# Design review: a nanobody against a Thermoplasmata AsnC/Lrp protein

The nanobody covered a patch of β-strands and neighbouring loops where aliphatic and aromatic side chains lay among charged ones. This surface belonged to the target, a transcription regulator AsnC/Lrp ligand binding domain-containing protein from unclassified Thermoplasmata.

Target sequence: MVFAYVLISTKNSYEHEVAGKLSRLDEVVDVEPLLVEETALADPFFEDYALIVKIKADNSKILKKIVDDKIHTIYGVEKTKVASRPKF

Starting nanobody: EVQLVESGGGLVQTGDSLRLSCAASGSGVSLDRTAWFRQAPGKQRELVARVLIKDVTDYADFAKVRFTISRDTAKQTVYLQMSSLRPEDTAVYYCAVFQNGRAYWGQGTQVTVSS

Structure prediction before any mutation:
Amino acid sequence: MVFAYVLISTKNSYEHEVAGKLSRLDEVVDVEPLLVEETALADPFFEDYALIVKIKADNSKILKKIVDDKIHTIYGVEKTKVASRPKF
Amino acid sequence: EVQLVESGGGLVQTGDSLRLSCAASGSGVSLDRTAWFRQAPGKQRELVARVLIKDVTDYADFAKVRFTISRDTAKQTVYLQMSSLRPEDTAVYYCAVFQNGRAYWGQGTQVTVSS
């Protein structure tokens, strides 16, 4: 079993709708907002990601399938990126 | 009034490792959101690695196998461990910290990787 954090960008004003749909997935452990939009526009660190999601999967192949098939297909999701490297 | 000073750059050969350091000082410094960027001559600055909320790390594709961002909060220092260096890694590497609604940048440290 592996865990990963996924960064998710959304269409404007879809952050709450996407978060709600993500929270219904069995593979999703946690969903949190990532950045305040006004601060993010002024900050050179800003990527246009709005949410961070913790997911669980049996292995990395299944993890990629969850991202591609269940998360990226949610209406309002624009980009996804697996963010964390597990510590050894 | 956050101040950042990078160090550890230099001339190395292909395949070598380097550890870059970024010493942070100033009133109220927080390393909760910190990053390394790099800029090669004639190119735009690009993200190498960053730390986000919940101590989550995010790497550019070129870095996610070979580079590791880390922090020592007791020393107020951010690190970038680089391994298996290649000539395309030649760049000025910048440390950055985001807090108080803005980014603070170091002056950069040069990394040059020869064939």

At the start, the binder's CDR2 loop lay across the strands, while CDR1, CDR3 and framework F37 met the loop carrying target D43 and F45. Numbering is sequential along each chain and follows no antibody scheme. Residues are the binder's unless marked as the target's.

All structures and effects on binding were computed, not measured. Each candidate was made from the working design, the best so far, and its mutations were carried forward only where stated.

## K54R

K54 in CDR2 lay against target E32 and formed a salt bridge with it. As a result of K54R, predicted affinity was neither gained nor lost. Arginine kept those contacts and also reached target Y5, D30 and R85. Contacts from V56 to target A83 and K64 to target R85 disappeared, perhaps cancelling the benefit.

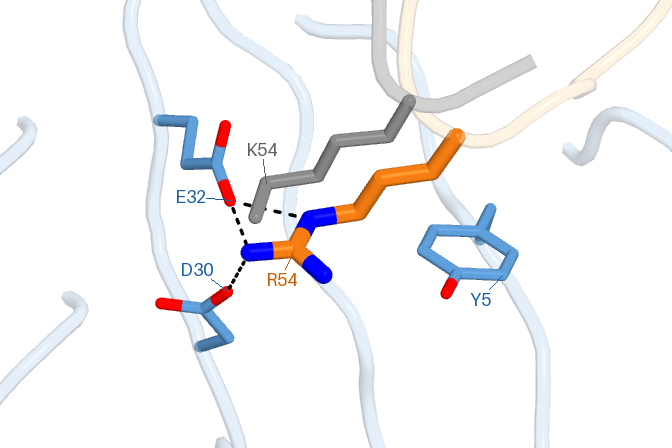
K54R beside target Y5, D30 and E32, with the old side chain gray, the new one orange and target residues blue. Throughout, dashed lines are the polar contacts of just the one model drawn; the text follows the consensus of the predictions, so the two can differ.

## D58E

D58 in CDR2 formed a salt bridge with target K81 and a backbone hydrogen bond with target A83. With D58E, predicted binding went down. The variant could not be placed reliably. Since the charge was unchanged, the extra methylene may have pushed the carboxylate beyond its best position.

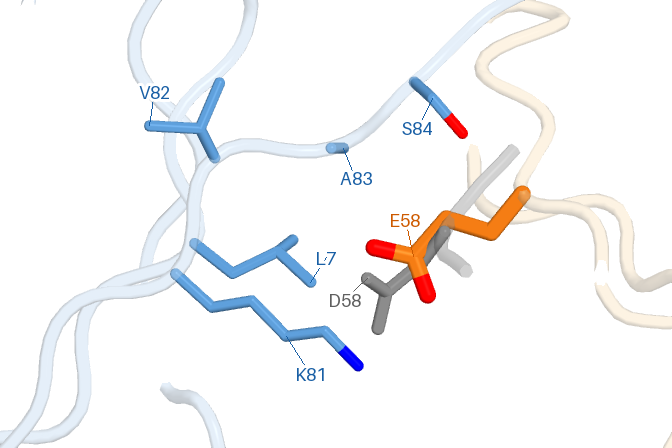
D58E with target L7, K81, A83 and S84.

## L52W

L52 in CDR2 rested on target L7, a hydrophobic strand residue. L52W was worth a look because it was predicted to impair binding. No dependable model of the complex emerged, but the indole ring was plausibly too bulky for a space that held leucine.

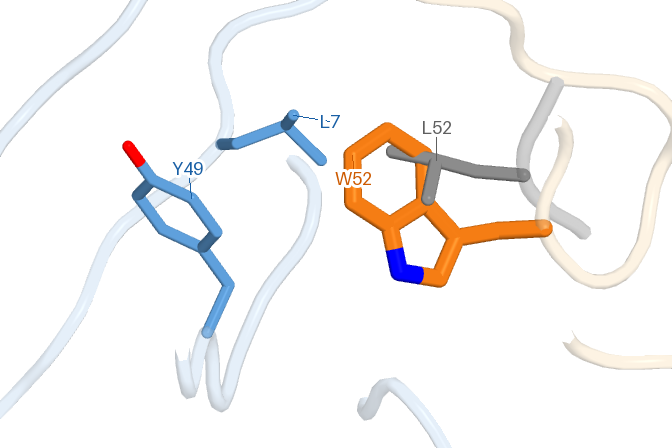
L52W near target L7 and Y49.

## A35G

The methyl group of A35 in CDR1 touched target F45. Introduced into the working design, A35G produced a predicted gain in binding and was kept.

Glycine made no stable contact itself, but the binder shifted. F37 and A96 met target F46, and R33 hydrogen-bonded to the backbone of target L34, while some contacts with target F45, A83 and R85 were lost. Removing the methyl probably gave the target's phenylalanine pair room to settle against the binder.

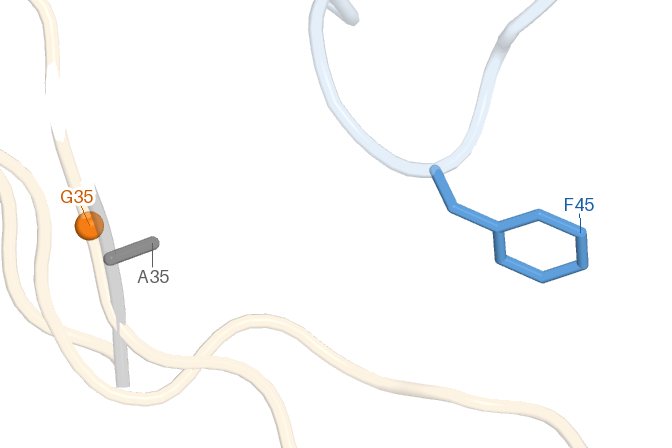
A35G next to target F45.

## R50E/F98H

R50 in CDR2 hydrogen-bonded to the backbone of target F46, and F98 in CDR3 leaned on the same residue. For the R50E/F98H variant, modelled binding deteriorated. Its placement was uncertain. Glutamate cannot donate arginine's hydrogen bond and might be repelled by target E47 and D48, though the more polar ring at position 98 could also have contributed.

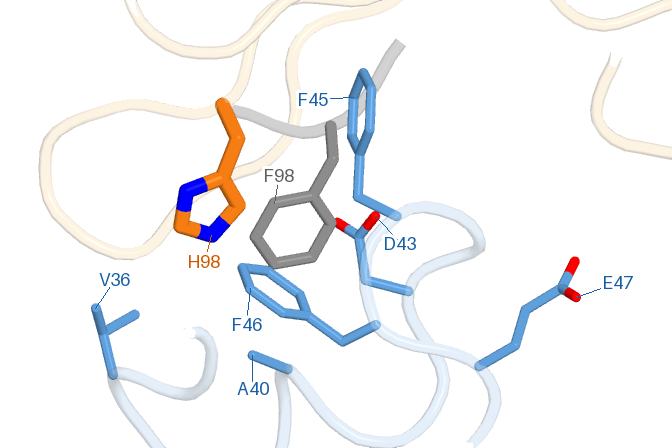
F98H among target V36, D43, F45, F46 and E47.

## Y59L/G101D

The backbone of Y59 in CDR2 hydrogen-bonded to target K81, while G101 in CDR3 only grazed target E37 and T39. The expected effect of Y59L/G101D on affinity was detrimental. No contacts could be assigned with confidence. Aspartate may have been unwelcome beside an acidic loop, or tyrosine may have supported the shape of CDR2; the pair could not separate these explanations.

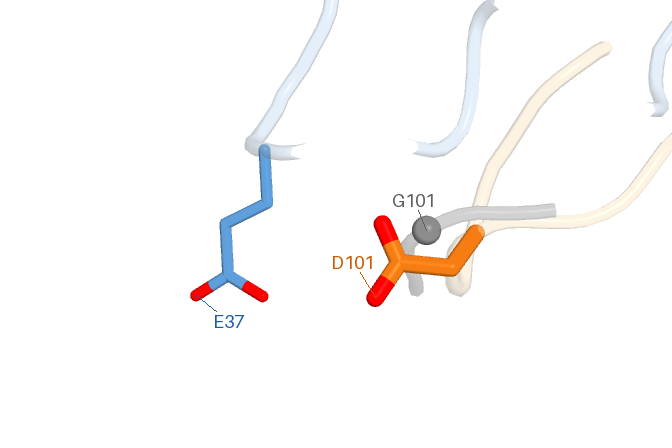
G101D near target E37.

## D58Q

D58 now lay against target L7 and K81, still pairing its charge with the lysine. As a result of D58Q, a great deal of predicted affinity was lost. The model found no convincing arrangement. Glutamine is both longer than aspartate and uncharged, so this result and D58E together suggested that the site needed a short acid.

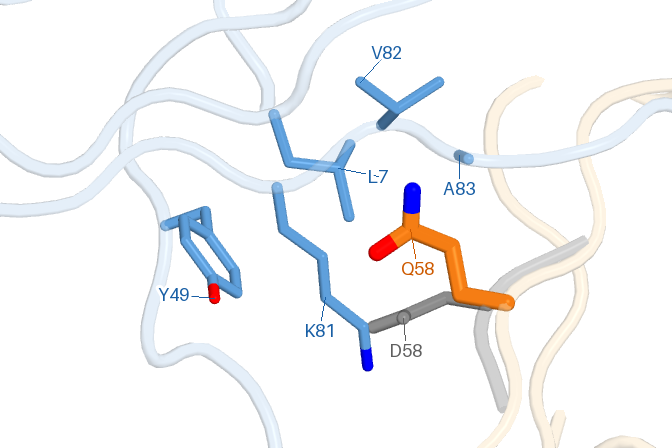
D58Q laid onto the earlier design's pose, with target L7, Y49, K81 and A83.

## R50Q/Y59K

R50 bonded to the backbone of target F46, and the backbone of Y59 bonded to target K81. With R50Q/Y59K, computed binding went down. The new interface remained unresolved. Glutamine may have lacked arginine's reach and charge, or lysine may have been repelled by target K81. Neither position was ever changed alone.

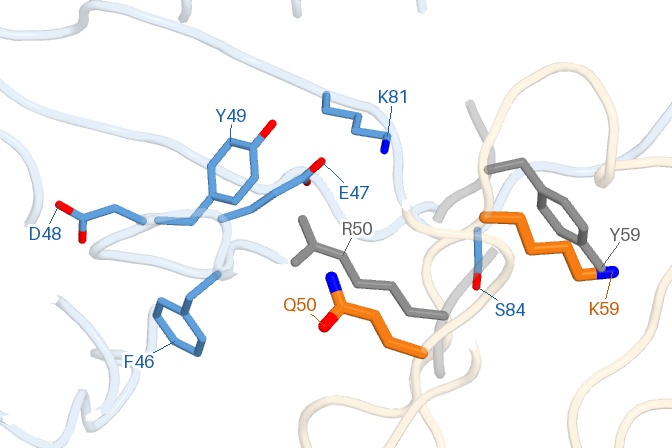
R50Q/Y59K with target F46, E47, D48 and K81.

## K54I/V56A

In CDR2, K54 formed salt bridges with target D30 and E32, and V56 nestled against target Y5 and I52. K54I/V56A deserved attention because it impaired modelled binding. No trustworthy pose was obtained. Isoleucine cannot form salt bridges and alanine covers less hydrophobic surface than valine, so either mutation could have been responsible.

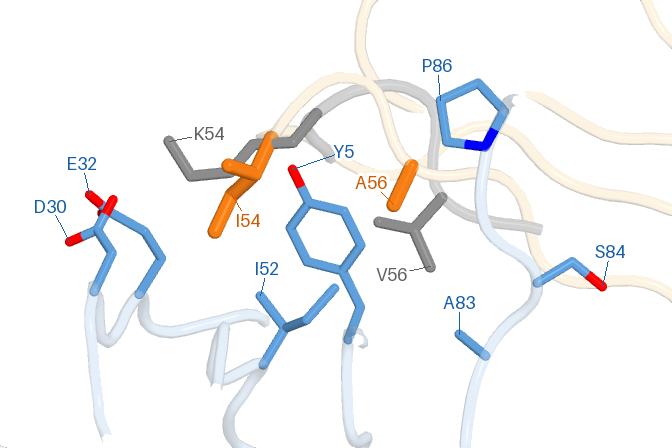
K54I/V56A with target Y5, D30, E32 and I52.

## G101K

G101 in CDR3 sat at the edge of the interface, brushing target E37 and T39. Introduced into the working design, G101K produced no net change in predicted binding. Lysine formed a salt bridge with target E38, and some packing elsewhere moved from target F46 to F45. An exposed ion pair competes with water, which may explain why it added so little.

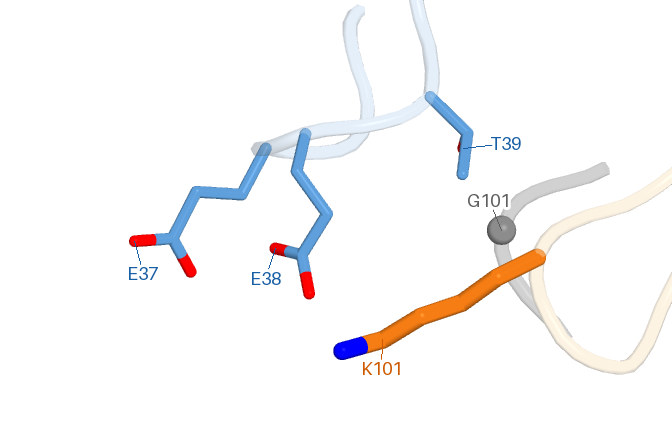
G101K beside target E37, E38 and T39.

## I53L/F98I

I53 in CDR2 contacted target E32, L34 and I52, while F98 rested on target F46. For the I53L/F98I variant, binding was predicted to persist unchanged. L53 retained only target L34, I98 still met target F46, and R50 gained a salt bridge with target D48. Both sites seemed to tolerate another hydrophobic shape, although opposing effects could have cancelled.

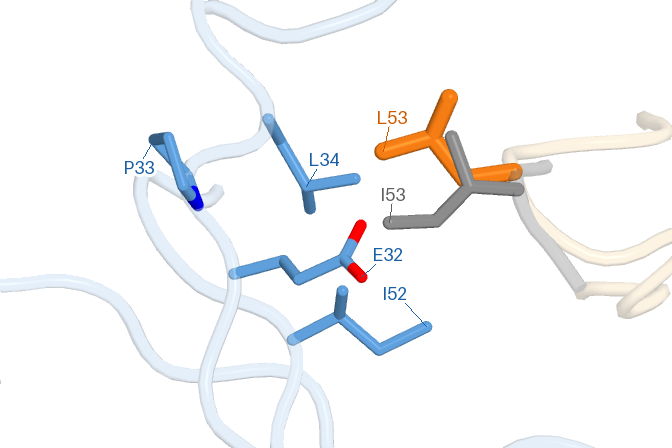
I53L with target E32, P33, L34 and I52.

## L52I/A103T

L52 touched target L7 and L34, whereas A103 in CDR3 scarcely reached target D43. The predicted effect of L52I/A103T on affinity was strongly beneficial, and both mutations joined the working design.

Binder I52 stayed on target L7, and T103 hydrogen-bonded to target D43 while packing against target F45. The binder shifted, bringing R33 and R50 onto target F45 and giving up some packing on target E32, L34 and F46. Threonine offers both a hydroxyl and a methyl, which plausibly suited an acid beside an aromatic ring. The β-branched isoleucine may also have reseated CDR2, so neither mutation could take sole credit.

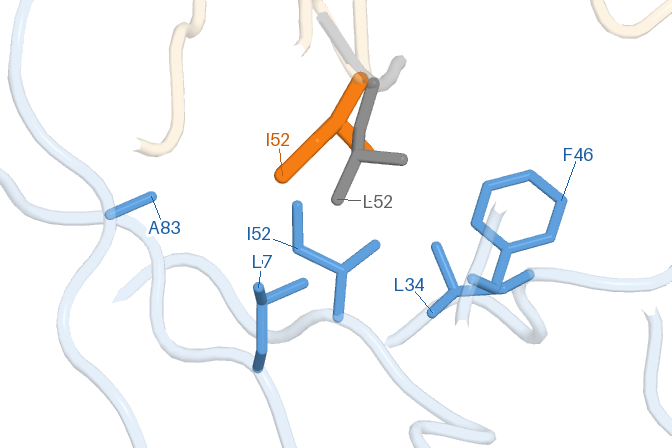
L52I among target L7, L34, F46, I52 and A83.

## G35A/I52L

G35 lay just within reach of target F45, and binder I52 sat on target L7. As a result of G35A/I52L, which restored both starting residues, much predicted affinity was lost.

A35 made no lasting contact, and L52 touched target L7 and L34. The binder moved, with I53 and K54 gaining contacts around target E32 while R33 and R50 lost their packing on target F45. T103 was still present, so the earlier gains apparently depended on G35, I52 or both, perhaps through the seating of the aromatic loop.

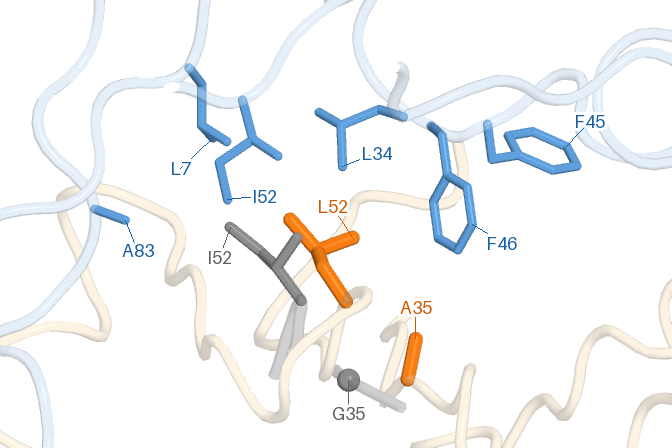
G35A/I52L with target L7, L34, F45 and F46.

## R33Y/G35R

R33 in CDR1 bonded to the backbone of target L34 and lay against target F45 and F46, while G35 skimmed target F45. With R33Y/G35R, predicted binding went down sharply. No credible complex was modelled. Arginine at position 35 probably crowded the space glycine had left open, although losing the contacts of R33 could have mattered as much.

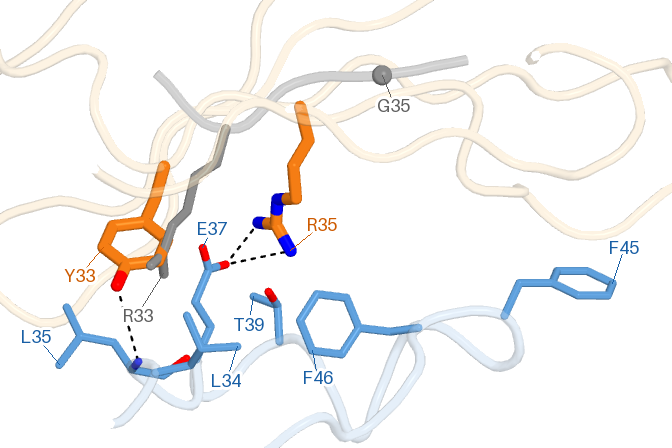
R33Y/G35R with target L34, E37, F45 and F46.

## F98N

F98 was by now surrounded by target L35, D43, F45 and F46. F98N was worth a look because it left predicted binding about where it was. Asparagine stayed against both phenylalanines and hydrogen-bonded to target D43. Elsewhere, W105 reached target P44 and T57 lost a hydrogen bond to target S84. The new polar contact may have compensated for the missing ring.

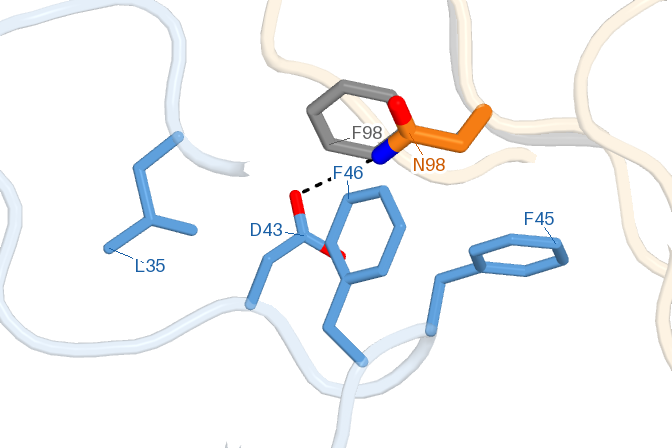
F98N among target L35, D43, F45 and F46.

## F98G/T103A

F98 contacted target L35, D43, F45 and F46, and T103 bonded to target D43 and touched target F45. Introduced into the working design, F98G/T103A produced a large predicted loss in binding. Both smaller residues made only glancing contact with that loop, though V56 gained packing on target I52. CDR3 had probably lost its hold, but each mutation's share was unknown.

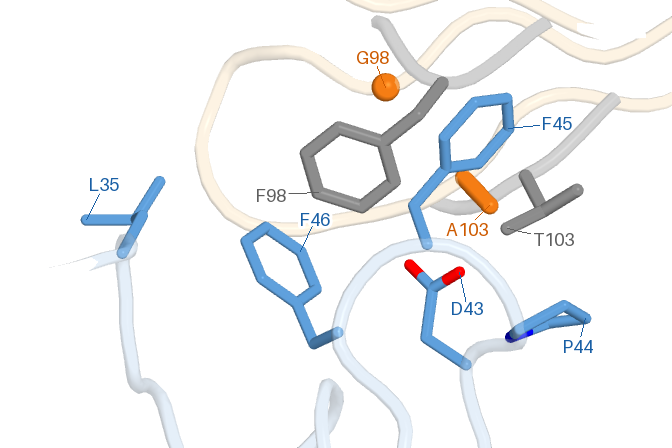
F98G/T103A with target L35, D43, P44, F45 and F46.

## I53T/N100D

I53 leaned on target I52, while N100 in CDR3 had no consistent partner. For the I53T/N100D variant, predicted binding improved, and it became the working design.

T53 touched target L34 and I52, and D100 still made no steady contact. As the pose shifted, R33 bonded to the backbone of target F46, and framework F37 and R45 met target F46 and F45, respectively. R33 and R50 lost their packing on target F45, and R50 lost a salt bridge with target E47. The smaller threonine may have allowed this repositioning, but the contacts did not clearly explain the gain or assign it to either mutation.

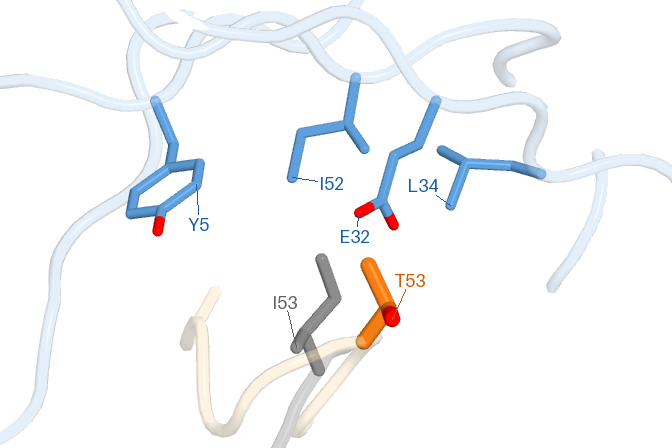
I53T with target Y5, E32, L34 and I52.

## F98N/G101K

F98 now contacted target V36, D43, F46 and E47, and G101 lightly touched target V36. No effect on affinity was predicted for F98N/G101K. N98 hydrogen-bonded to target D43 and met target F45, while K101 merely brushed target E37. In the shifted pose, R33 exchanged its bonds to the target backbone for a salt bridge with target E32. These trades apparently balanced, in keeping with each mutation's earlier result alone.

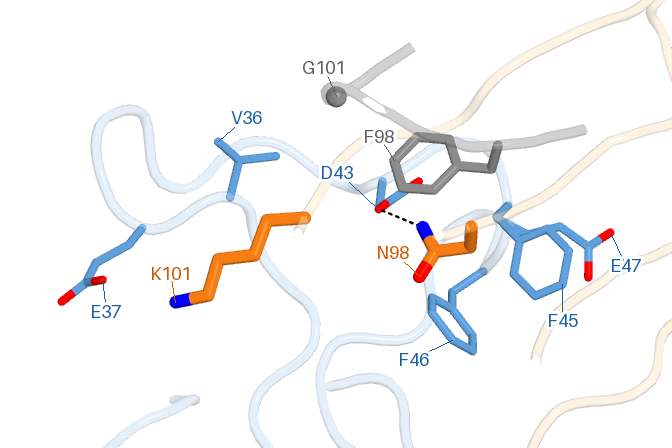
F98N/G101K with target V36, E37, D43, F45 and F46.

## A35G/L52I/I53T/N100D/A103T

The best design overall carried these five mutations and was predicted to bind far better than the start. Its interface was modelled with moderate confidence.

Final sequence: EVQLVESGGGLVQTGDSLRLSCAASGSGVSLDRTGWFRQAPGKQRELVARVITKDVTDYADFAKVRFTISRDTAKQTVYLQMSSLRPEDTAVYYCAVFQDGRTYWGQGTQVTVSS

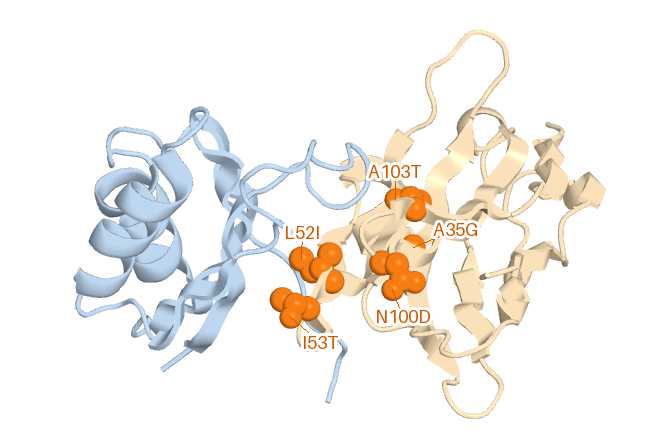
The whole final complex, with the target pale blue, the binder pale orange and side chains that differ from the start as orange spheres.

## What the predictions favored

On the strands, the predictions favored compact CDR2 side chains: I52 on target L7, T53 on target L34 and I52, and V56 on target Y5 and I52. The clearest requirement was a short acid at position 58 facing target K81, flanked by backbone hydrogen bonds from T57 and Y59.

Around target F45 and F46, they favored glycine at position 35, with F37, R45, A96 and W105 supplying packing and R33 and R50 bonding to the target backbone. Threonine at 103, gained together with I52, served both target D43 and the aromatic pair. Position 98 accepted phenylalanine, asparagine or, in a paired change, isoleucine, all of which still reached the rings. Extra salt bridges from positions 54 and 101 brought no predicted benefit.

The predictions argued against lengthening D58, with or without its charge, and against tryptophan at 52. Paired mutations gave less specific warnings against filling position 35, replacing R33, R50 or Y59, removing the charge at 54 while shrinking V56, and trimming positions 98 and 103 together.